The target is a bacterial protein with a ParE-like toxin domain, from a type II toxin-antitoxin system. Its binding site spans strands, loops and the edges of helices, and is rich in charged and polar side chains.

Target sequence: MRTTFKKAFAQFVKKASKPLQLVIEIKVAEVCNNPRIGQQKHGDLQGVFVYKFRFNTQEYLMAYQFDHFAGVTEITWIEFSQIGPHENFYTQLKKSIRFK

Starting design, an 85-residue minibinder: SEEELREKAEALREALINFSIAKSEFKRFAENDEPIEGEDGGSKVYVNKEVADAYSAFFDAEDNLDDALVILAEALGLDYDFDLQ

Predicted complex (target, then binder):
């Protein structure tokens, strides 16, 4: 399975503290092992999944997509597009999808 | 079908009720608690675990409400933004 990270995701991780970077790595691996663990989104965010986790009492969201077509038993790729706290998360995500 | 639409409308009603409860609980827990700035510099963190749990539950209820709205709108052939192009 190929894993990729969009610029917004990579930039957030680069600026995160070392402890947070380690937690993110663990959570990315959890999602890669079971991509359907996240909440499937709809409407403007169709095809996007969001996985939520907590670190030091703060909630973080990870947005990603993967090949989840009907009849596919093996996932071949996953792309992480955004990570951050809930504040303005979906507004920013919708803008990034709309303008690419 | 009419039955499927009714089920989605009931889910929306439940999501509205759950959102109202979660908002009230968070407001009650956070009444005298000030958040601090998160490590990312742009978010709120409540040090008290009960307040932090209520804050997360409020966000989760809001997300569930938004999902219920979009799902019903899609079933009716509408966009979530209600065609506010």
């Amino acid at each position: 399975m190929r894993t990729t990270f969009k610029k917004a995701f990579a930039q957030f991780v680069k600026k995160a503290s070392k402890p947070l970077q380690l937690v993110i790595e663990i959570k990315v691996a959890e999602v890669c092992n079971n991509p359907r663990i996240g909440q499937q989104k709809h409407g403007d965010l169709q095809g996007v999944f969001v996985y939520k986790f907590r670190f030091n009492t703060q909630e973080y969201l990870m947005a990603y997509q993967f090949d989840h077509f009907a009849g596919v038993t093996e996932i071949t790729w996953i792309e992480f597009s955004q990570i951050g706290p809930h504040e303005n998360f979906y507004t920013q995500l919708k803008k990034s999808i709309r303008f690419k | 079908s009419e039955e499927e639409l009714r089920e989605k409308a009931e889910a929306l009603r439940e999501a509205l009720i759950n959102f109202s409860i979660a908002k009230s609980e968070f407001k009650r827990f956070a009444e005298n608690d000030e958040p601090i700035e998160g490590e990312d510099g742009g978010s709120k963190v409540y040090v008290n675990k009960e307040v932090a749990d209520a804050y997360s539950a409020f966000f989760d209820a809001e997300d569930n409400l938004d999902d219920a709205l979009v799902i019903l709108a899609e079933a009716l052939g509408l966009d979530y933004d209600f065609d506010l192009q």

The binder's second helix lies across the site, where its D53, D60, D63 and D67 form salt bridges with the target's R54, K52 and K41. The binder loop preceding that helix reaches the target's Q58, P85 and E87. All structures and effects on binding here are computed, so treat them as plausible estimates that no experiment has checked.

Round 1 makes D81E in the binder's C-terminal tail, and predicted binding remains comparable. The aspartate has no stable contact, and the glutamate only grazes the target's D44. One extra methylene keeps the same charge and finds no useful partner, so D81 stays.

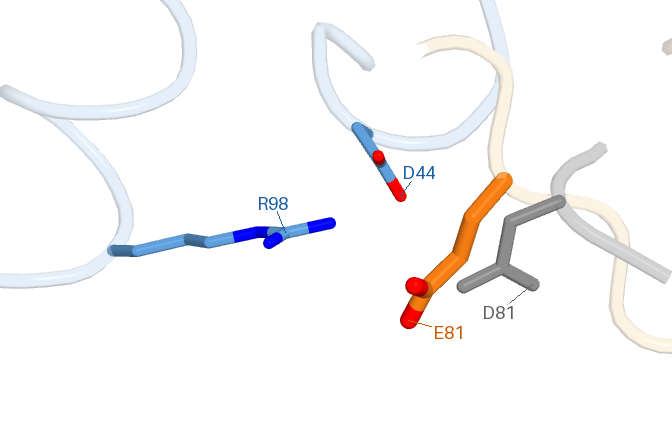
Close-up of D81E with the target's D44 and R98, showing the old side chain in gray, the new one in orange and target residues in blue. In every panel, a dashed line is a polar contact in that particular model; the description keeps to bonds found in a majority of the models.

If V45S is made, as in round 2, the binder is expected to bind about equally well. This loop valine rests against the target's Q58, which the smaller serine hardly reaches. The binder's E39 and D40 gain hydrogen bonds to the target, while its Y46 loses one to target T57 and its D63 stops packing against target H86. The gains and losses may cancel, and valine is retained.

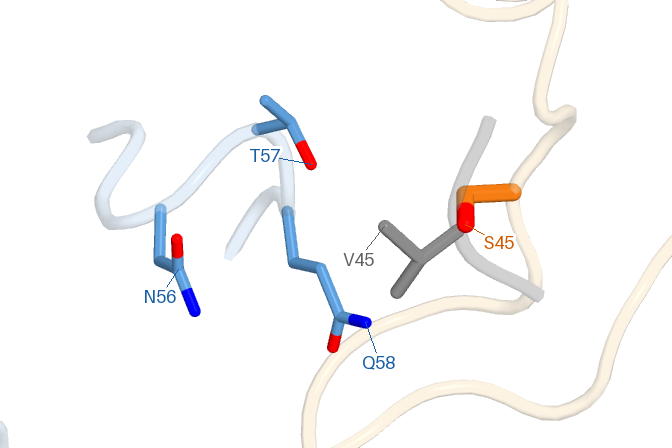
V45S beside the target's N56, T57 and Q58.

In round 3, F82Y is predicted to be beneficial for binding. The phenylalanine, in the tail, has no lasting hold on the target. Tyrosine settles against the target's K41 and L45 and hydrogen-bonds to the backbone of its H42. The two side chains differ only by a hydroxyl, which plausibly anchors the ring where it can pack. F82Y is carried forward.

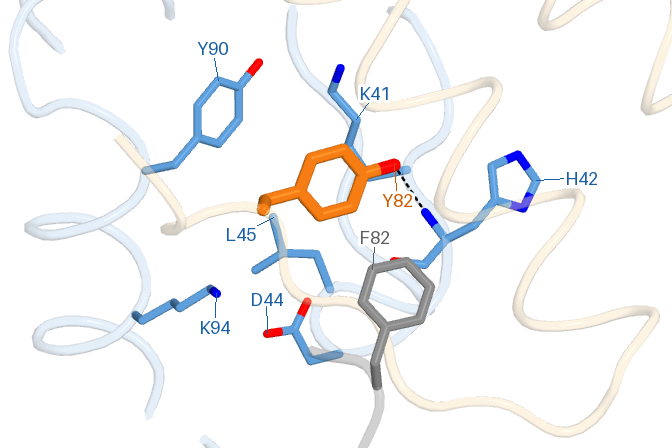
F82Y among the target's K41, H42, D44 and L45, with the old binder laid onto the new pose.

Computed for Y46T in round 4: far weaker binding than the best design so far. The loop tyrosine makes a backbone hydrogen bond to the target's T57, whereas the threonine variant cannot be placed reliably on the target. Threonine has the same backbone groups, so that bond alone does not explain the drop. Perhaps the ring supports the loop's shape. Y46 stays.

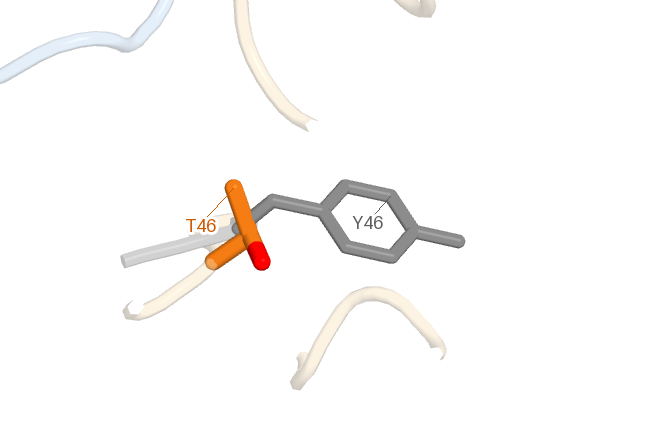
Close-up of Y46T in the binder.

The takeaway for round 5, D53W+V70Y, is that modelled binding deteriorates sharply. Both positions are on the second helix, where D53 pairs with the target's R54 and V70 touches the target's H42. The variant has no trustworthy bound arrangement to inspect. Losing a salt bridge could be responsible, as could adding either large ring, and the pair is discarded.

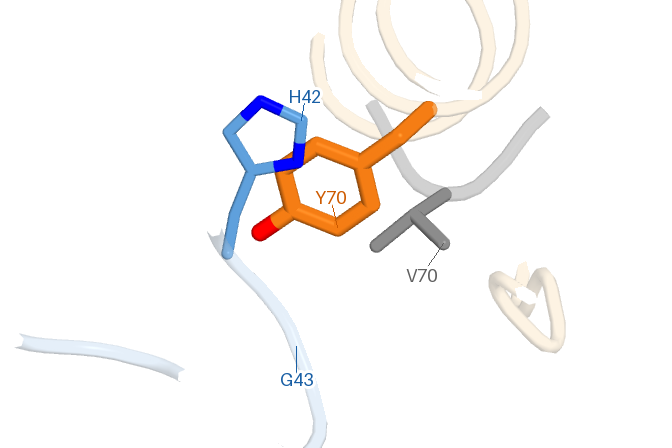
V70Y next to the target's H42 and G43.

Round 6 tries K44V+F59Y, whose predicted affinity seems about the same as that of the best design so far. In the loop, K44's backbone hydrogen bond to the target's E87 gives way to valine packing against that residue. On the helix, F59 lies against the target's H86 and E87, while tyrosine keeps only H86. The contacts are rearranged without evident profit, and neither mutation is kept.

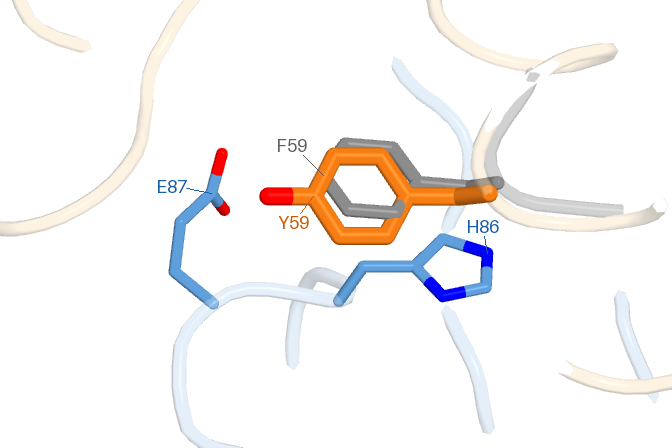
F59Y with the target's H86 and E87.

After D60Y in round 7, predicted binding deteriorates. This helix aspartate forms a salt bridge with the target's K52 but also sits near the like charge of its E59. Tyrosine contacts both and hydrogen-bonds to E59, giving up the salt bridge. The binder gains polar contacts elsewhere, but its Y46 and A52 let go of target T57, and its F59 of target E87. The charge pair is apparently worth the nearby repulsion, and D60 stays.

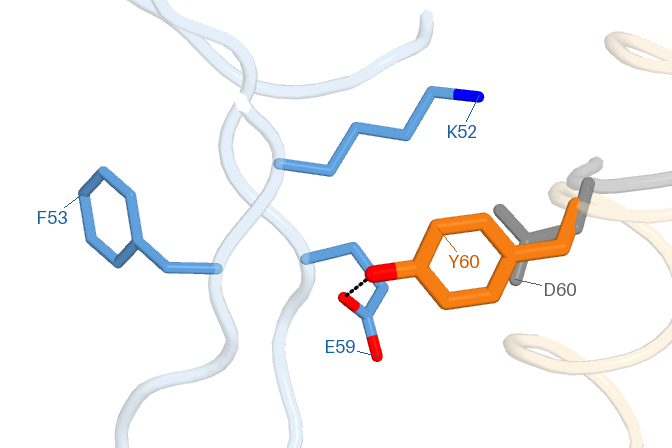
D60Y near the target's K52, F53 and E59.

If D60K+Y82Q is made, in round 8, the binder is predicted to bind far worse. No dependable bound structure emerges. Lysine puts a positive charge where D60 pairs with the target's K52, and glutamine removes the ring that sits against the target's K41 and L45. Either could be damaging, but their effects cannot be separated, and both are dropped.

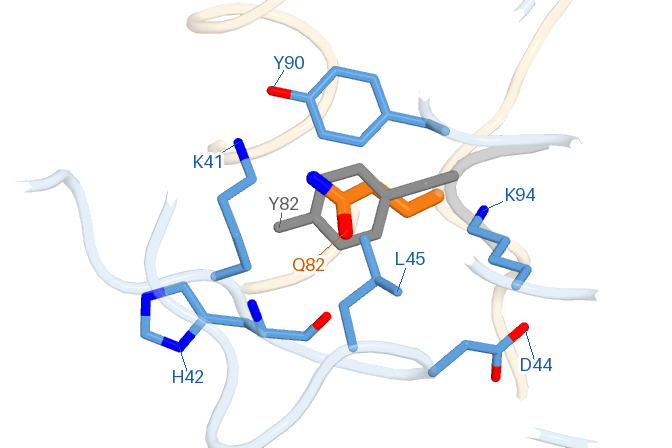
Y82Q among the target's K41, H42, D44 and L45.

For binding to the target, round 9's S56Q is computed to be detrimental. The serine, on the second helix, hydrogen-bonds to the target's R54 and touches its E59. Glutamine packs against and hydrogen-bonds to both, so the contacts alone do not explain the loss. Immobilizing a flexible polar side chain and stripping away its water may cost more than the new bonds return. The mutation is set aside.

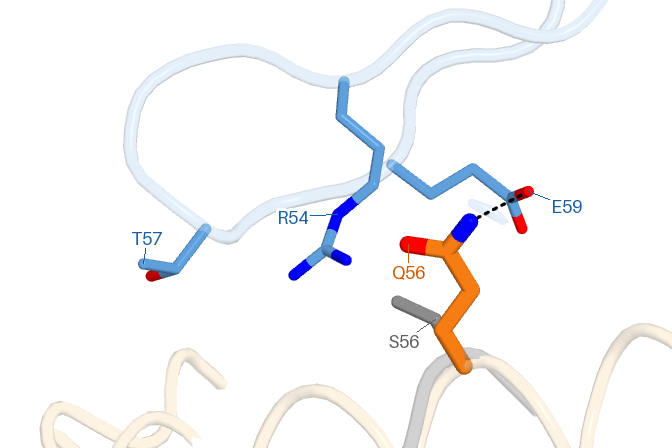
S56Q with the target's R54, T57 and E59.

Computed for S56I in round 10: tighter binding. Isoleucine gives up serine's hydrogen bond and nestles against the target's R54, Q58 and E59, while the binder's Y46 and A52 lose their contacts with target T57. Even charged and polar residues have hydrocarbon stems, and a fairly rigid nonpolar side chain may cover them at less cost than glutamine does. S56I joins F82Y in the best design so far.

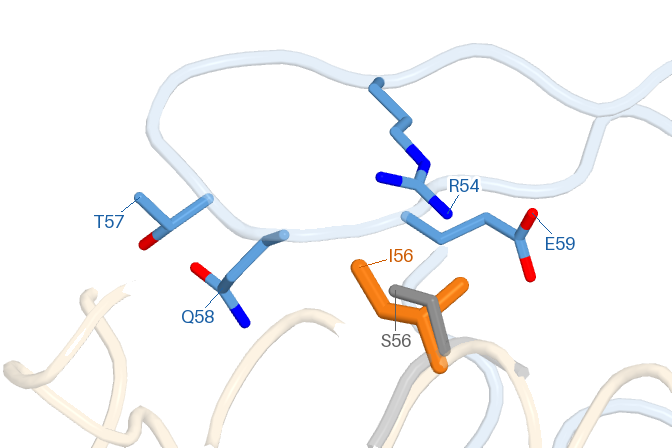
S56I with the target's R54, T57, Q58 and E59.

For D63E in round 11, the takeaway is that predicted binding deteriorates. From the second helix, D63 forms a salt bridge with the target's K52 and both touches and hydrogen-bonds to its H86 and Y90. Glutamate keeps K52 and Y90 and adds a salt bridge to target K41, but loses H86. New hydrogen bonds from the binder's E39 and D67 do not make up the difference. The shorter acid probably fits this cluster more precisely, and it stays.

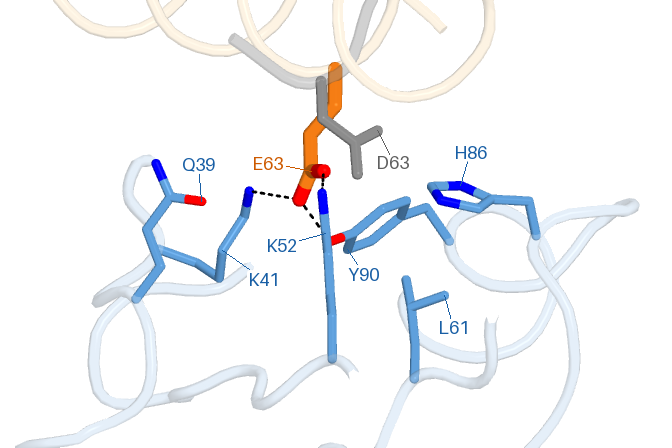
D63E among the target's K41, K52, H86 and Y90.

Round 12 tests F59Y alone, and its modelled affinity appears to match that of the best design so far. As in round 6, the ring keeps its contact with the target's H86 and loses the one with E87. Here an added hydroxyl finds no hydrogen-bond partner on the target, unlike at binder position 82. Phenylalanine is retained.

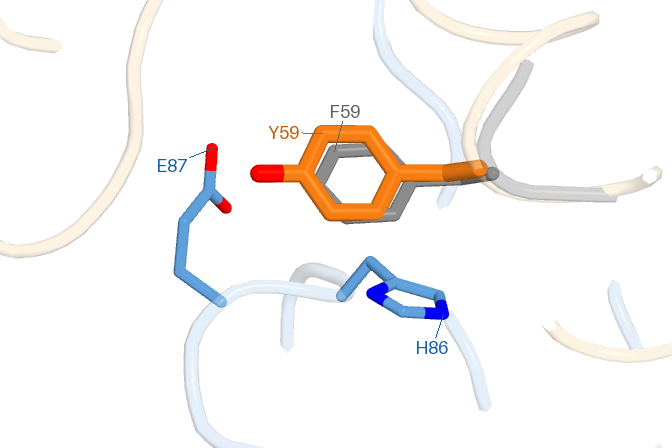
F59Y beside the target's H86 and E87.

After E39Q in round 13, expected binding remains comparable. In the best design so far, this loop glutamate only brushes the target's S17, and glutamine makes no consistent contact. The binder's D40 also slips off target P85. The charge at position 39 seems to matter little, and E39 stays.

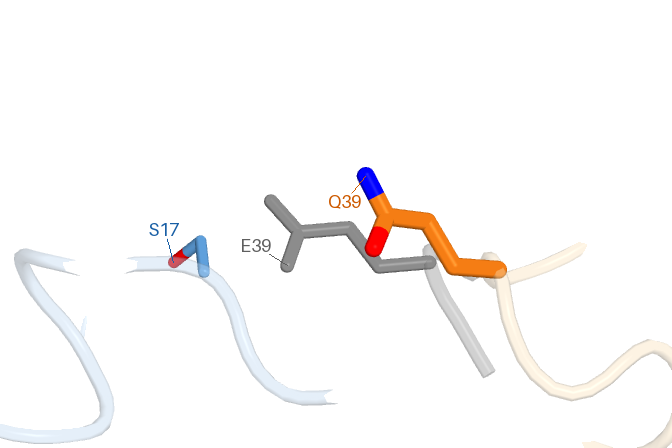
E39Q near the target's S17.

With D81R in round 14, the binder is predicted to bind about equally well. The tail's D81 now lies against the target's D44, acid beside acid. Arginine removes that repulsion and keeps the contact, but forms no salt bridge. The binder's Y82 gains a backbone hydrogen bond to target D44 while its D63 loses hold of target H86, possibly an even trade. D81R is not adopted.

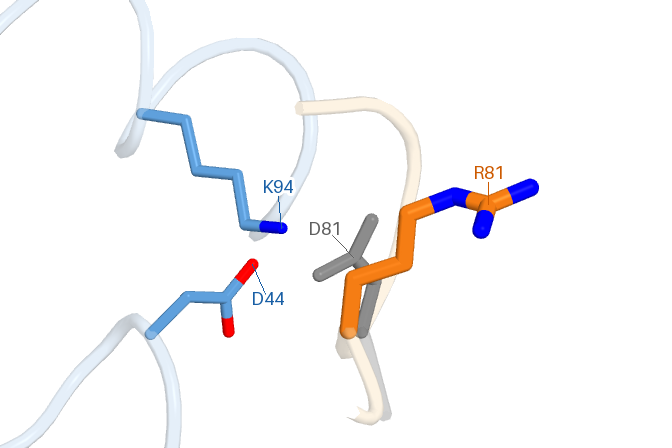
D81R with the target's D44 and K94.

Round 15's V70Y+Q85S is predicted to be detrimental. Tyrosine touches the target's H42 as valine does, and serine at the binder's C-terminus loses glutamine's glancing contacts with the target's H86, N88, F89 and Y90. The binder's D67 gains a hydrogen bond to target Q39, and its E74 loses one to the backbone of target G43. V70Y has now appeared in two unfavorable pairs, which makes bulk there suspect without isolating it. Neither mutation is kept.

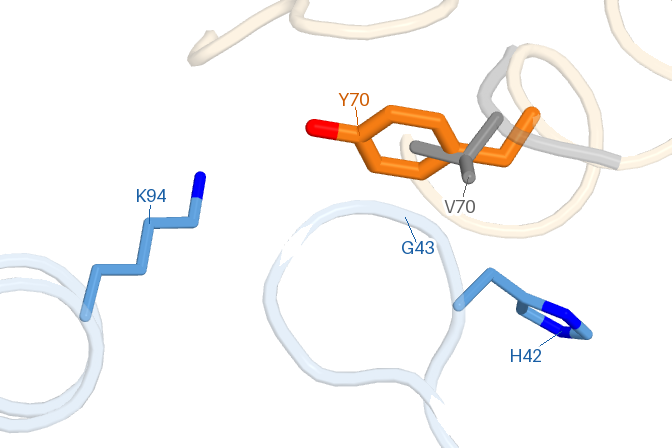
V70Y with the target's H42, G43 and K94.

Computed for Y55L+V70A, both on the second helix, in round 16: tighter binding. Leucine gives up Y55's hydrogen bond to the target's E87 and has no regular target contact, while alanine still touches the target's H42. The binder's E74 loses its bond to target G43, but its D67 now packs against target K41, Y80 makes a backbone-to-backbone hydrogen bond with target D44, and D81 forms a salt bridge with target K94. Smaller side chains may let the helix and tail settle more closely, though neither mutation can be credited alone. Both are carried forward.

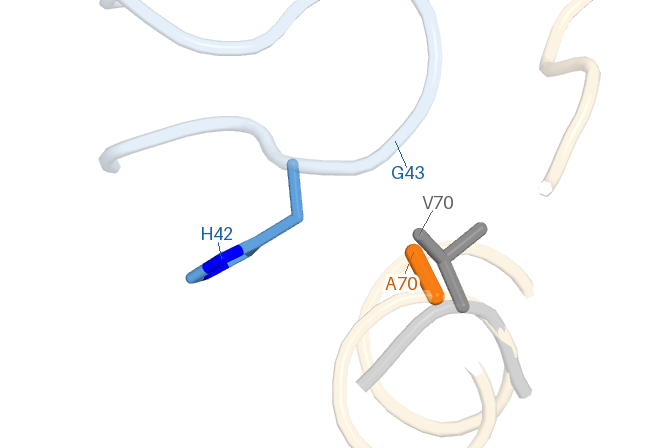
V70A next to the target's H42 and G43.

In round 17, the K44P variant's predicted affinity is lower than that of the best design so far. The loop lysine's backbone hydrogen-bonds to the target's E87, whereas proline only skims the target's Q58 and E87. The binder's F59 and D67 also lose packing against target E87 and K41, respectively. Valine gave up the same bond in round 6 without evident harm, so the likelier cause is proline's constrained backbone or its lack of replacement packing. K44 stays.

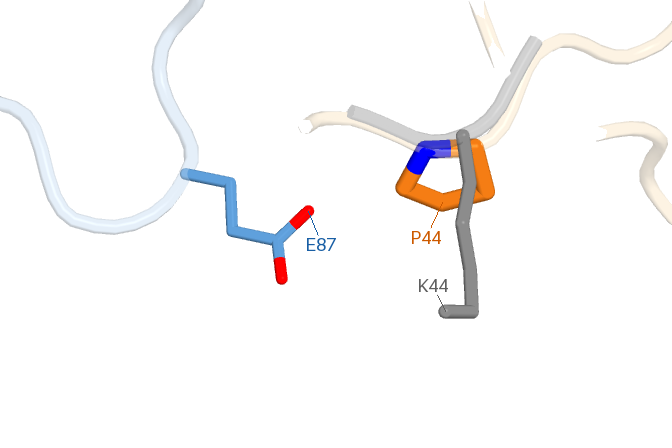
K44P beside the target's E87.

The best design overall carries Y55L+S56I+V70A+F82Y. It is predicted to bind far better than the starting design, and its interface is modelled with confidence.

Final sequence: SEEELREKAEALREALINFSIAKSEFKRFAENDEPIEGEDGGSKVYVNKEVADALIAFFDAEDNLDDALAILAEALGLDYDYDLQ

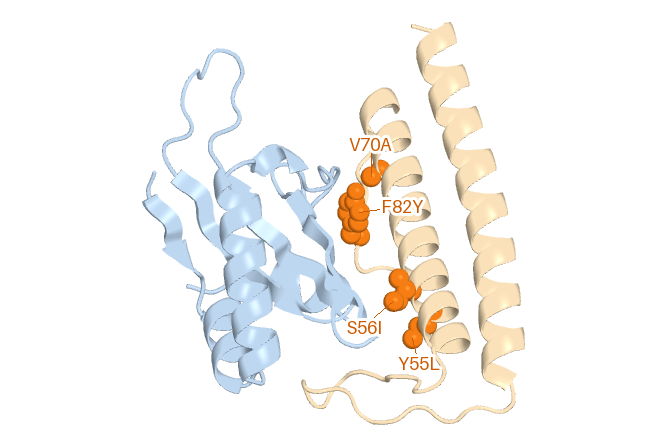
The whole final complex, with the target in pale blue, the binder in pale orange and the side chains that differ from the start as orange spheres.

For this target, the predictions favor an acidic helix face, with the binder's D53 meeting target R54, D60 and D63 meeting target K52, and D67 meeting target K41. Aspartate is preferred at 63, where it also reaches the target's H86 and Y90. Between and beyond these charges they favor nonpolar packing: isoleucine at 56 against the target's R54 and E59, an aromatic ring at 59 against target H86, and A70 and I71 against target H42, with the alanine tested only alongside L55. In the tail they favor tyrosine at 82, which offers a ring to the target's K41 and L45 and a hydrogen bond to the backbone of its H42.

Binder positions 39, 45 and 81 tolerate the substitutions tried. The predictions argue against proline at 44, threonine in place of Y46, glutamine at 56, removing the acid at 60 and lengthening the one at 63. Large rings at 53 and 70 also look best avoided, although that evidence comes only from paired mutations.